Mutating a minibinder against Halolamina ADP-ribose pyrophosphatase

The target is ADP-ribose pyrophosphatase from Halolamina: MADPLSLRTRRAVDARIHGLRERFGEFPVVDATRRNDPEFFEHGVDLFEAGIRGAAGARVTDDDGRLLLIRDGRNPETWALPAGGHEPGETFPETAEREVWEETGIDCEITGVWRAVRKRFVRRDDPQRRGYLLEVFFTADAAGGAVGVDQDRLDDGENVLAAEWFEEVPADAIPVIEDRTAPPVV

The starting binder is: LRKQFKKLQRRYRKRLLRVIMGDFFGETYKKAVEKLKKLEKEYNSFKKKHPKEVKEFEKEEKKKR

Structure prediction before any mutation:
């Protein structure tokens, strides 16, 4: 029998993908599954019930075609896109805009969707117990601000090491920056 | 106390989300869980010390959606 959590969360994700497609046109959607220990799985259900629907970030370019990237303390050897968790009451474009500003100091305007990941999270000891969350990378134009890291903009415990403009994608950048269909980290 | 709990809850939820769906930076599940457990200890300790205040906050949060 279908788990009500699975149906409710899948419906929410698919509705959001539909709305994004109506607004911004077609984009790739990649499916991925992450297995969770039972206790964390059940806490993840609480996130959905609190109104949290996933995460968003943006591929931001400026008028000169430079790309905005960050280096995060969780993986200091790699350049990545600015991104973070959705918060209740926000649209996903608003999440992306907020996270770009917090991590880089740049204001941006969302112009489209680069790609989405439909993330299935499953309970490791009972795979029929599962839910869905959405990860979206938008495309955006820089619209103001000055690039730089400022810890006053970040939550306690966040550690953004650098935020910089790049004329060319660096060799140590995450694959999704250049490949809309790159497999997500699981 | 409310402001302190709100910040802690937000940090906890962000870390939990990274465990559940992964992050954008390639952190392994094991590493993400390790960090979550450290923060969870702080989060649960706060709730144990201030159970009525936390319960009131959570009730108000549900009312807001």
């Amino acid at each position: 029998m279908a788990d009500p959590l699975s149906l409710r969360t899948r419906r929410a994700v698919d509705a959001r993908i539909h709305g994004l497609r109506e607004r911004f046109g077609e984009f790739p959607v990649v499916d991925a599954t992450r297995r969770n220990d039972p206790e964390f799985f059940e806490h993840g259900v609480d996130l959905f019930e609190a109104g949290i629907r996933g995460a968003a970030g943006a591929r931001v370019t400026d008028d000169d075609g430079r790309l905005l990237l960050i280096r995060d303390g969780r993986n200091p050897e790699t350049w990545a896109l600015p991104a973070g968790g959705h918060e209740p009451g926000e649209t996903f474009p608003e999440t992306a805009e907020r996270e770009v500003w917090e991590e880089t100091g740049i204001d941006c305007e969302i112009t489209g969707v680069w790609r989405a990941v439909r993330k299935r999270f499953v309970r490791r000891d009972d795979p029929q117990r599962r839910g869905y969350l959405l990860e979206v990378f938008f495309t955006a134009d820089a619209a103001g601000g000055a690039v730089g890291v400022d810890q006053d903009r970040l939550d306690d415990g966040e550690n953004v090491l650098a935020a910089e403009w790049f004329e060319e994608v660096p060799a140590d950048a995450i694959p999704v920056i250049e490949d809309r269909t790159a497999p997500p980290v699981v | 106390l409310r402001k302190q709990f709100k910040k802690l809850q937000r940090r906890y939820r962000k870390r939990l989300l990274r465990v559940i769906m992964g992050d954008f930076f390639g952190e392994t599940y094991k590493k993400a869980v390790e960090k979550l457990k450290k923060l969870e200890k702080e989060y649960n300790s706060f709730k144990k010390k201030h159970p009525k205040e936390v319960k009131e906050f959570e009730k108000e949060e549900k009312k807001k959606r």

All structures and binding effects here are computed estimates, untested by experiment.

1. What does p.Lys14Arg + p.Ile20Val do in the starting binder's first helix? It is predicted to improve binding. Arg14 keeps lysine's salt bridge to target Asp155 and adds target Glu87 and Glu99, while the smaller Val20 leaves target Phe40 but still packs against Gly44 and Phe121. Arginine's broad charged group plausibly suits the acidic cluster, though neither mutation is tested alone. This mutant becomes the baseline, which only an improvement replaces.

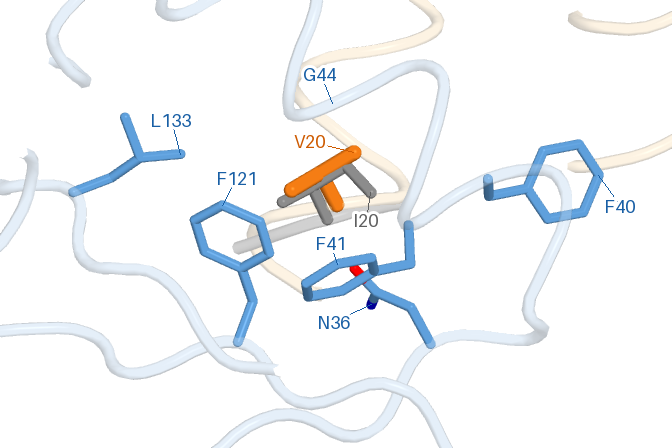
p.Ile20Val near target Asn36, Phe40 and Phe121, with the old side chain gray, the new orange and target residues blue. The close-ups each come from a single predicted structure, whose polar contacts are dashed; the discussion ignores those that don't recur across predictions.

2. How does p.Arg11Lys + p.Arg13Asp + p.Phe25Tyr + p.Arg65Ser compare? Predicted affinity is far lower. In the first helix, short Asp13 loses arginine's packing against target Ile52, and at the binder's tail Ser65 gives up hydrogen bonds to the backbone of target Glu49 and Ala50. Lost reach may matter, but Lys11 and Tyr25 also change partners.

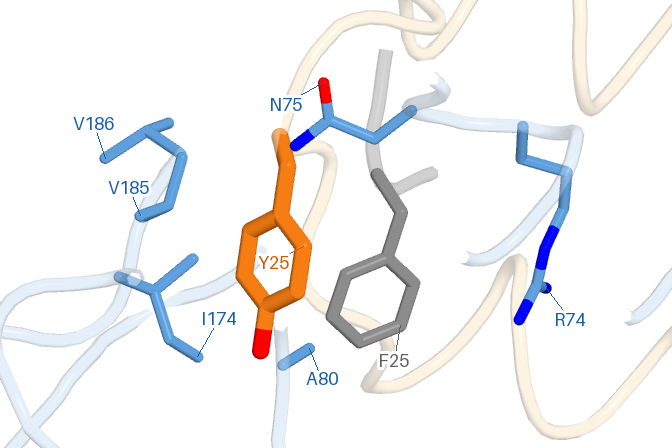
p.Phe25Tyr beside target Asn75, Ile174 and Val185.

3. What follows from p.Lys7Arg + p.Met21Tyr? The pair is predicted to weaken binding greatly. At the end of the first helix, Tyr21 keeps methionine's packing but loses a backbone hydrogen bond to target Arg34, and binder Asp23 loses its salt bridge to target Lys119. The rigid ring may disturb the adjoining loop, outweighing Arg7's new bridge to target Asp156.

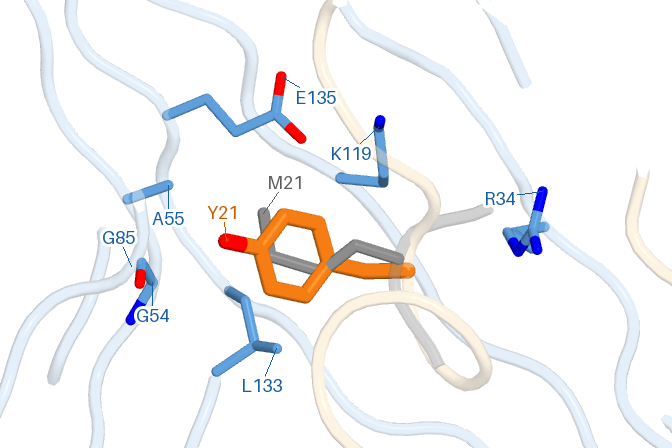
p.Met21Tyr among target Gly54, Lys119 and Leu133.

4. Does p.Phe25Glu + p.Arg65Val help or hurt? It is predicted to impair binding. In the binder's loop, Phe25 lies against target Arg74 and Val185, while Arg65 bonds to the backbone of target Glu49 and Ala50. Neither replacement holds a lasting contact, so either loss could contribute.

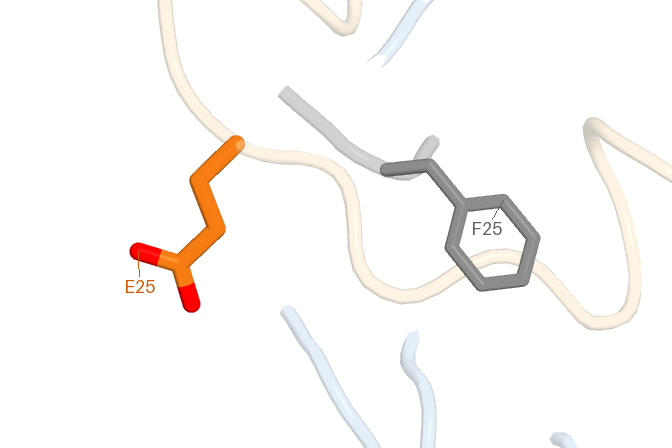
p.Phe25Glu, with the old binder overlaid on the new pose and no target residue close enough to draw.

5. What about p.Arg18Gly + p.Met21Lys + p.Glu27Gln + p.Glu61Ile? This mutant is predicted to be severely damaging. Lys21 pairs with target Glu135 but abandons methionine's packing against target Gly54, Ala55 and Leu133. Gly18 and Gln27 both let go of target Arg74. A charge may be a poor substitute for nonpolar packing, and glycine may also loosen the helix.

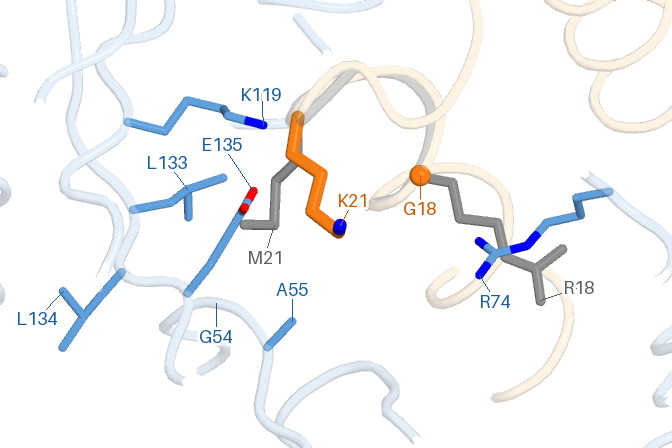
p.Met21Lys + p.Arg18Gly near target Arg74, Leu133 and Glu135.

6. How does p.Arg10Leu + p.Arg14Phe + p.Phe24Val + p.Glu27Asp fare? Predicted affinity is lower, and the binder shifts position. Leu10 and Phe14 find packing partners but cannot replace the arginines' salt bridges to target Glu87, Glu99, Glu102 and Asp155. New loop contacts from Val24 and Asp27 apparently fail to compensate.

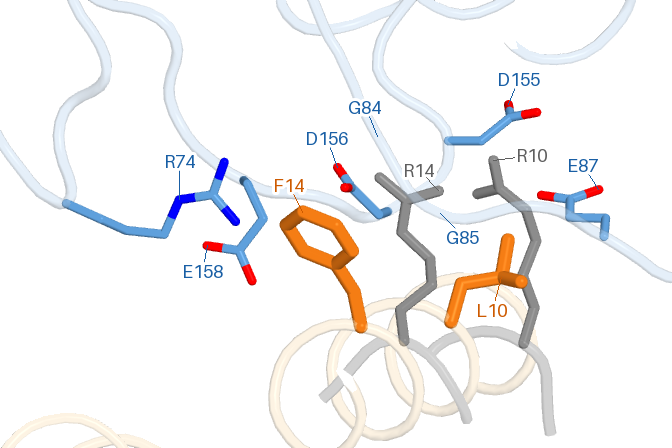
p.Arg14Phe + p.Arg10Leu near target Arg74, Glu87 and Asp156.

7. What is the effect of p.Leu16Ile + p.Asp23Asn + p.Val33His + p.Glu61Leu? It is predicted to impair binding sharply. Ile16 and His33 keep their predecessors' partners, but in the loop neutral Asn23 loses the salt bridge to target Lys119 and a backbone hydrogen bond to target Arg74. That makes the missing charge a reasonable, unproven suspect.

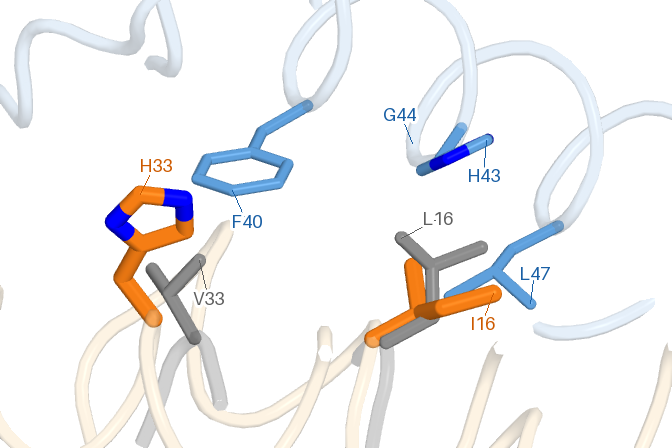
p.Leu16Ile + p.Val33His beside target Phe40, His43 and Leu47.

8. How does the binder respond to p.Gly22Leu + p.Phe25Leu in its loop? Predicted affinity is much lower. Leu22 gains packing against target Arg34, Lys119, Pro184 and Val186, yet its neighbors Met21 and Asp23 lose backbone hydrogen bonds to the target. Glycine may permit a turn that leucine cannot easily adopt.

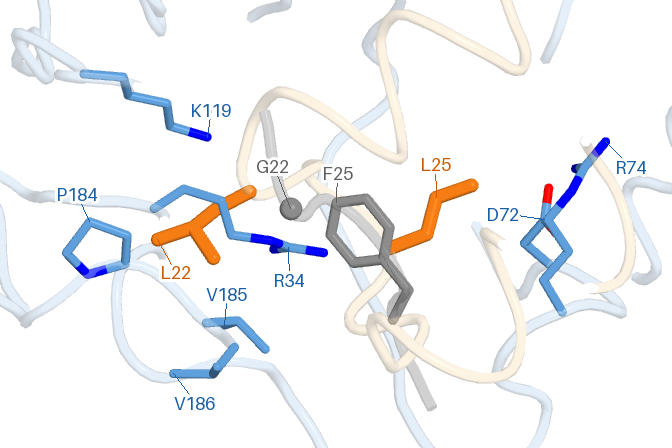
p.Phe25Leu + p.Gly22Leu near target Arg34, Asp72 and Val186.

9. Does p.Arg18Ile + p.Lys37Arg change anything? It is predicted to be tolerated, without displacing the baseline. Ile18 gives up a salt bridge to target Glu158 but also removes a positive charge beside target Arg74, so the effects may cancel. In the second helix, Arg37 meets target Glu39 and Phe40 just as lysine does.

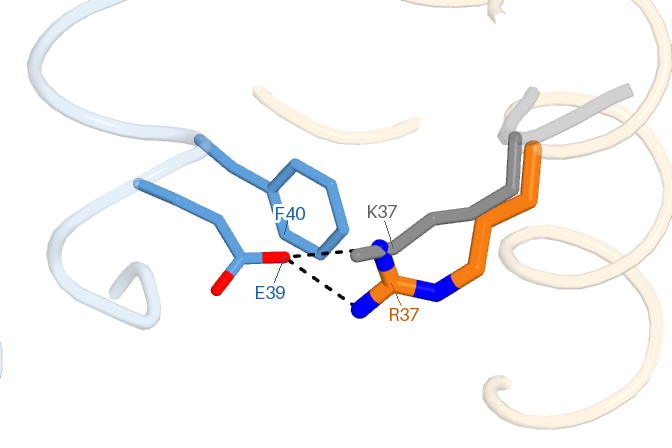
p.Lys37Arg beside target Glu39 and Phe40.

10. What happens with p.Lys7Gln + p.Arg11Asn in the first helix? The pair is predicted to weaken binding. Gln7 gains a hydrogen bond to target Asp155, but Asn11 only grazes that residue, where arginine packs against it. Removing positive charge near an acidic target loop probably reduces attraction.

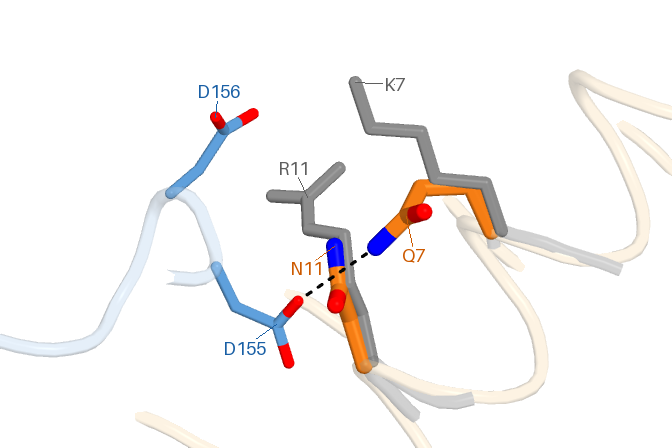
p.Arg11Asn + p.Lys7Gln beside target Asp155 and Asp156.

11. And p.Arg14Glu + p.Arg18Leu? This combination is predicted to be damaging. Glu14 forfeits salt bridges to target Glu87, Glu99 and Asp155 and sits near the like charge of target Glu158. Since binder position 18 accepts isoleucine in mutant 9, the charge reversal is the likelier cause.

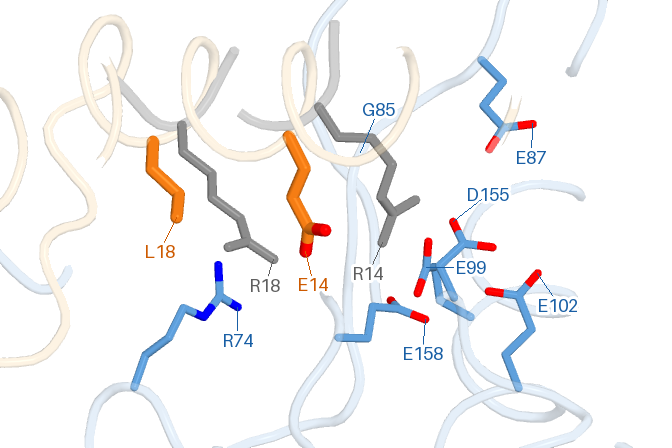
p.Arg14Glu + p.Arg18Leu near target Arg74, Glu87 and Glu158.

12. How do the aromatic rings of p.Arg10Tyr + p.Arg13Phe perform? They are predicted to impair binding. Phe13 preserves packing against target Leu47 and Ile52. Tyr10 offers hydrogen bonds to target Glu87 and Asp155 in place of salt bridges and loses target Glu102, suggesting that this patch prefers a full positive charge.

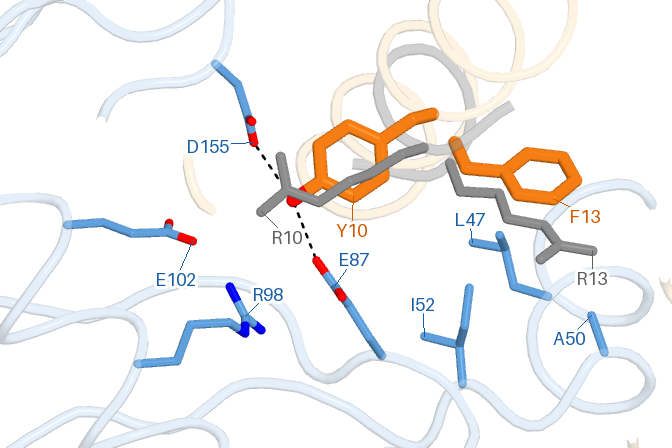
p.Arg10Tyr + p.Arg13Phe near target Leu47, Ile52, Glu87 and Asp155.

13. Where does p.Met21Phe + p.Lys37Arg lead? Predicted affinity is lower. Phe21 adds packing against target Leu134 and Glu135, but binder Asp23 and Phe25 lose backbone hydrogen bonds to the target. Arg37 keeps lysine's contacts and is tolerated in mutant 9, so suspicion again falls on a ring at position 21.

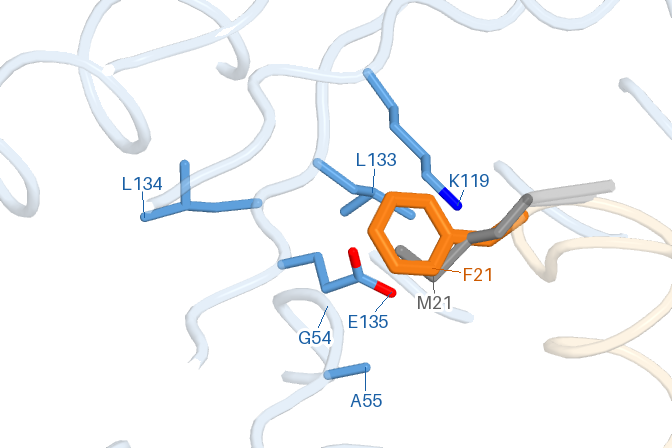
p.Met21Phe among target Lys119, Leu133, Leu134 and Glu135.

14. What comes of p.Lys7Arg + p.Arg15Leu + p.Phe25Ser + p.Leu36Ala? It is predicted to be advantageous and becomes the baseline. The mutated sites do not explain why: Arg7 and Leu15 hold no lasting contact, Ser25 only brushes the target, and Ala36 still touches target Phe40. Elsewhere, binder Arg14 gains a salt bridge to target Glu102 and binder Leu16 reaches target Phe40, so the benefit may be indirect, though other contacts are lost.

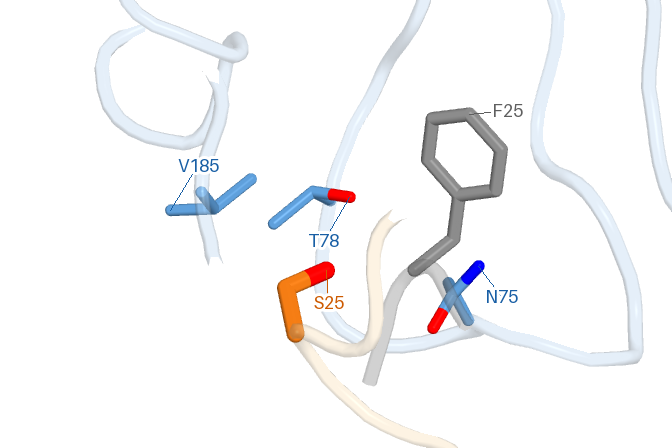
p.Phe25Ser near target Asn75, Thr78 and Val185, with the old binder overlaid on the new pose.

15. How does p.Leu16Ala + p.Ser25Asp compare with this baseline? Predicted affinity is about the same. In the first helix, Ala16 surrenders most of leucine's packing against target Phe40, His43 and Leu47. Meanwhile Asp25 touches target Val186 and binder Tyr12 gains a hydrogen bond to target His43, perhaps offsetting the loss. The baseline stays.

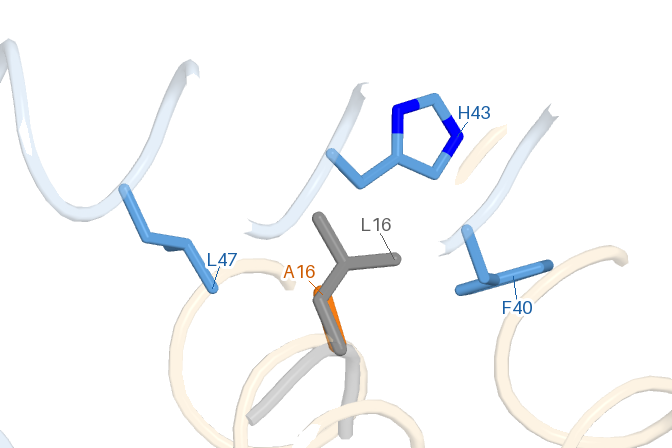
p.Leu16Ala beside target Phe40, His43 and Leu47.

16. What do the amides of p.Arg14Gln + p.Leu17Gln do? They are predicted to weaken binding. Gln14 reduces a network of salt bridges to a hydrogen bond with target Glu87. Gln17 bonds to the backbone of target Gly54 but leaves nonpolar target Leu47 and Ile52. Lost charge, lost hydrophobic packing or both could be responsible.

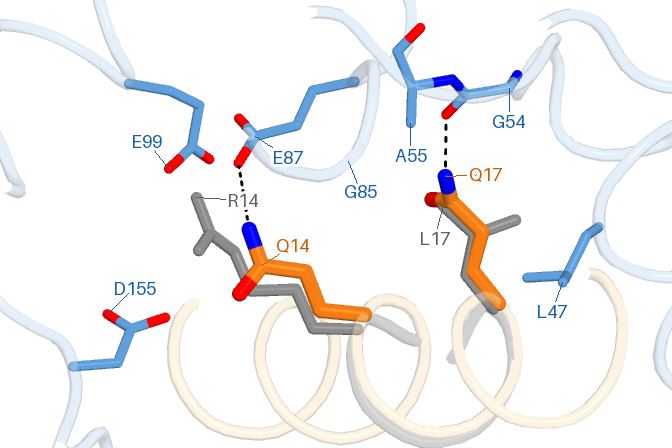
p.Arg14Gln + p.Leu17Gln near target Leu47, Gly54 and Glu87.

17. What does p.Val33Tyr + p.Glu40Thr do in the second helix? It is predicted to be highly damaging. Tyr33 keeps contact with target Phe40 and adds a hydrogen bond to target Asp37, but shorter Thr40 loses the bond to target His43. Binder Gly22 and Asp23 also lose their bonds to target Arg34, hinting that the disturbance spreads to the loop.

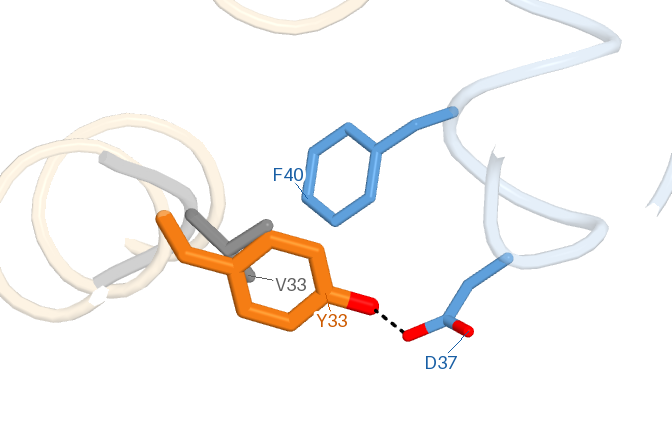
p.Val33Tyr beside target Asp37 and Phe40.

18. Does p.Leu16Ala + p.Met21Ile help or hurt? It is predicted to be tolerated, leaving the baseline in place. Ala16 again sheds packing as binder Tyr12 bonds to target His43. Ile21 touches less of the target than methionine but keeps target Leu133 and the backbone hydrogen bond to target Lys119, so an aliphatic side chain may suffice.

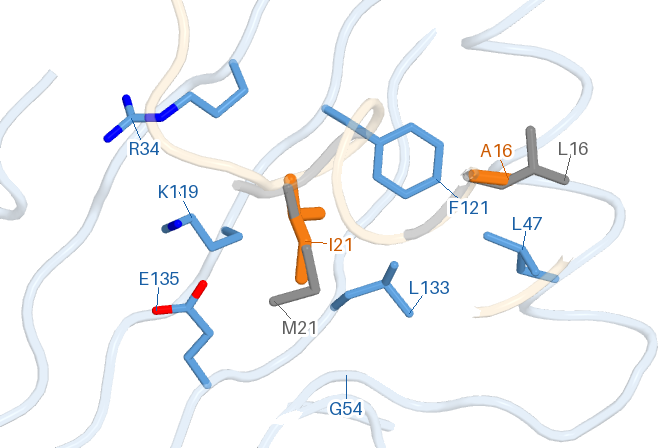
p.Met21Ile + p.Leu16Ala near target Leu47, Lys119 and Leu133.

The best design overall is mutant 14, which also carries the mutations of mutant 1: LRKQFKRLQRRYRRLLLRVVMGDFSGETYKKAVEKAKKLEKEYNSFKKKHPKEVKEFEKEEKKKR

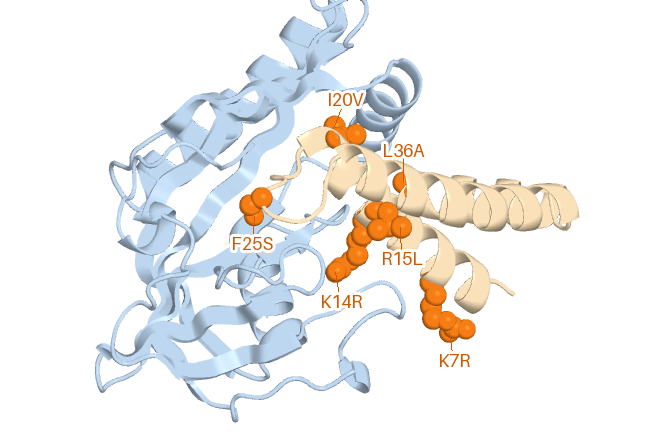
The final complex, with the target pale blue, the binder pale orange and side chains that differ from the start as orange spheres.

The predictions favor arginines at binder positions 10 and 14, facing the target's acidic cluster around Glu87, Glu102 and Asp155. They favor a long side chain at 13 and leucine at 17 against target Leu47 and Ile52, valine at 20 against target Phe121, and methionine or isoleucine at 21 against target Lys119 and Leu133. In the preferred loop, binder Gly22 and Asp23 engage target Arg34, with Asp23 also bridging to target Lys119. Along the second helix, binder Val33, a positive residue at 37 and Glu40 meet target Phe40, Glu39 and His43, respectively. Binder positions 16, 18 and 25 appear more forgiving.

Because every mutant combines mutations, the cautions are inferences. The predictions disfavor removing positive charge at binder positions 10 and 14, placing a ring or a charge at 21, enlarging Gly22, neutralizing Asp23, and pairing a bulky residue at 33 with a short one at 40.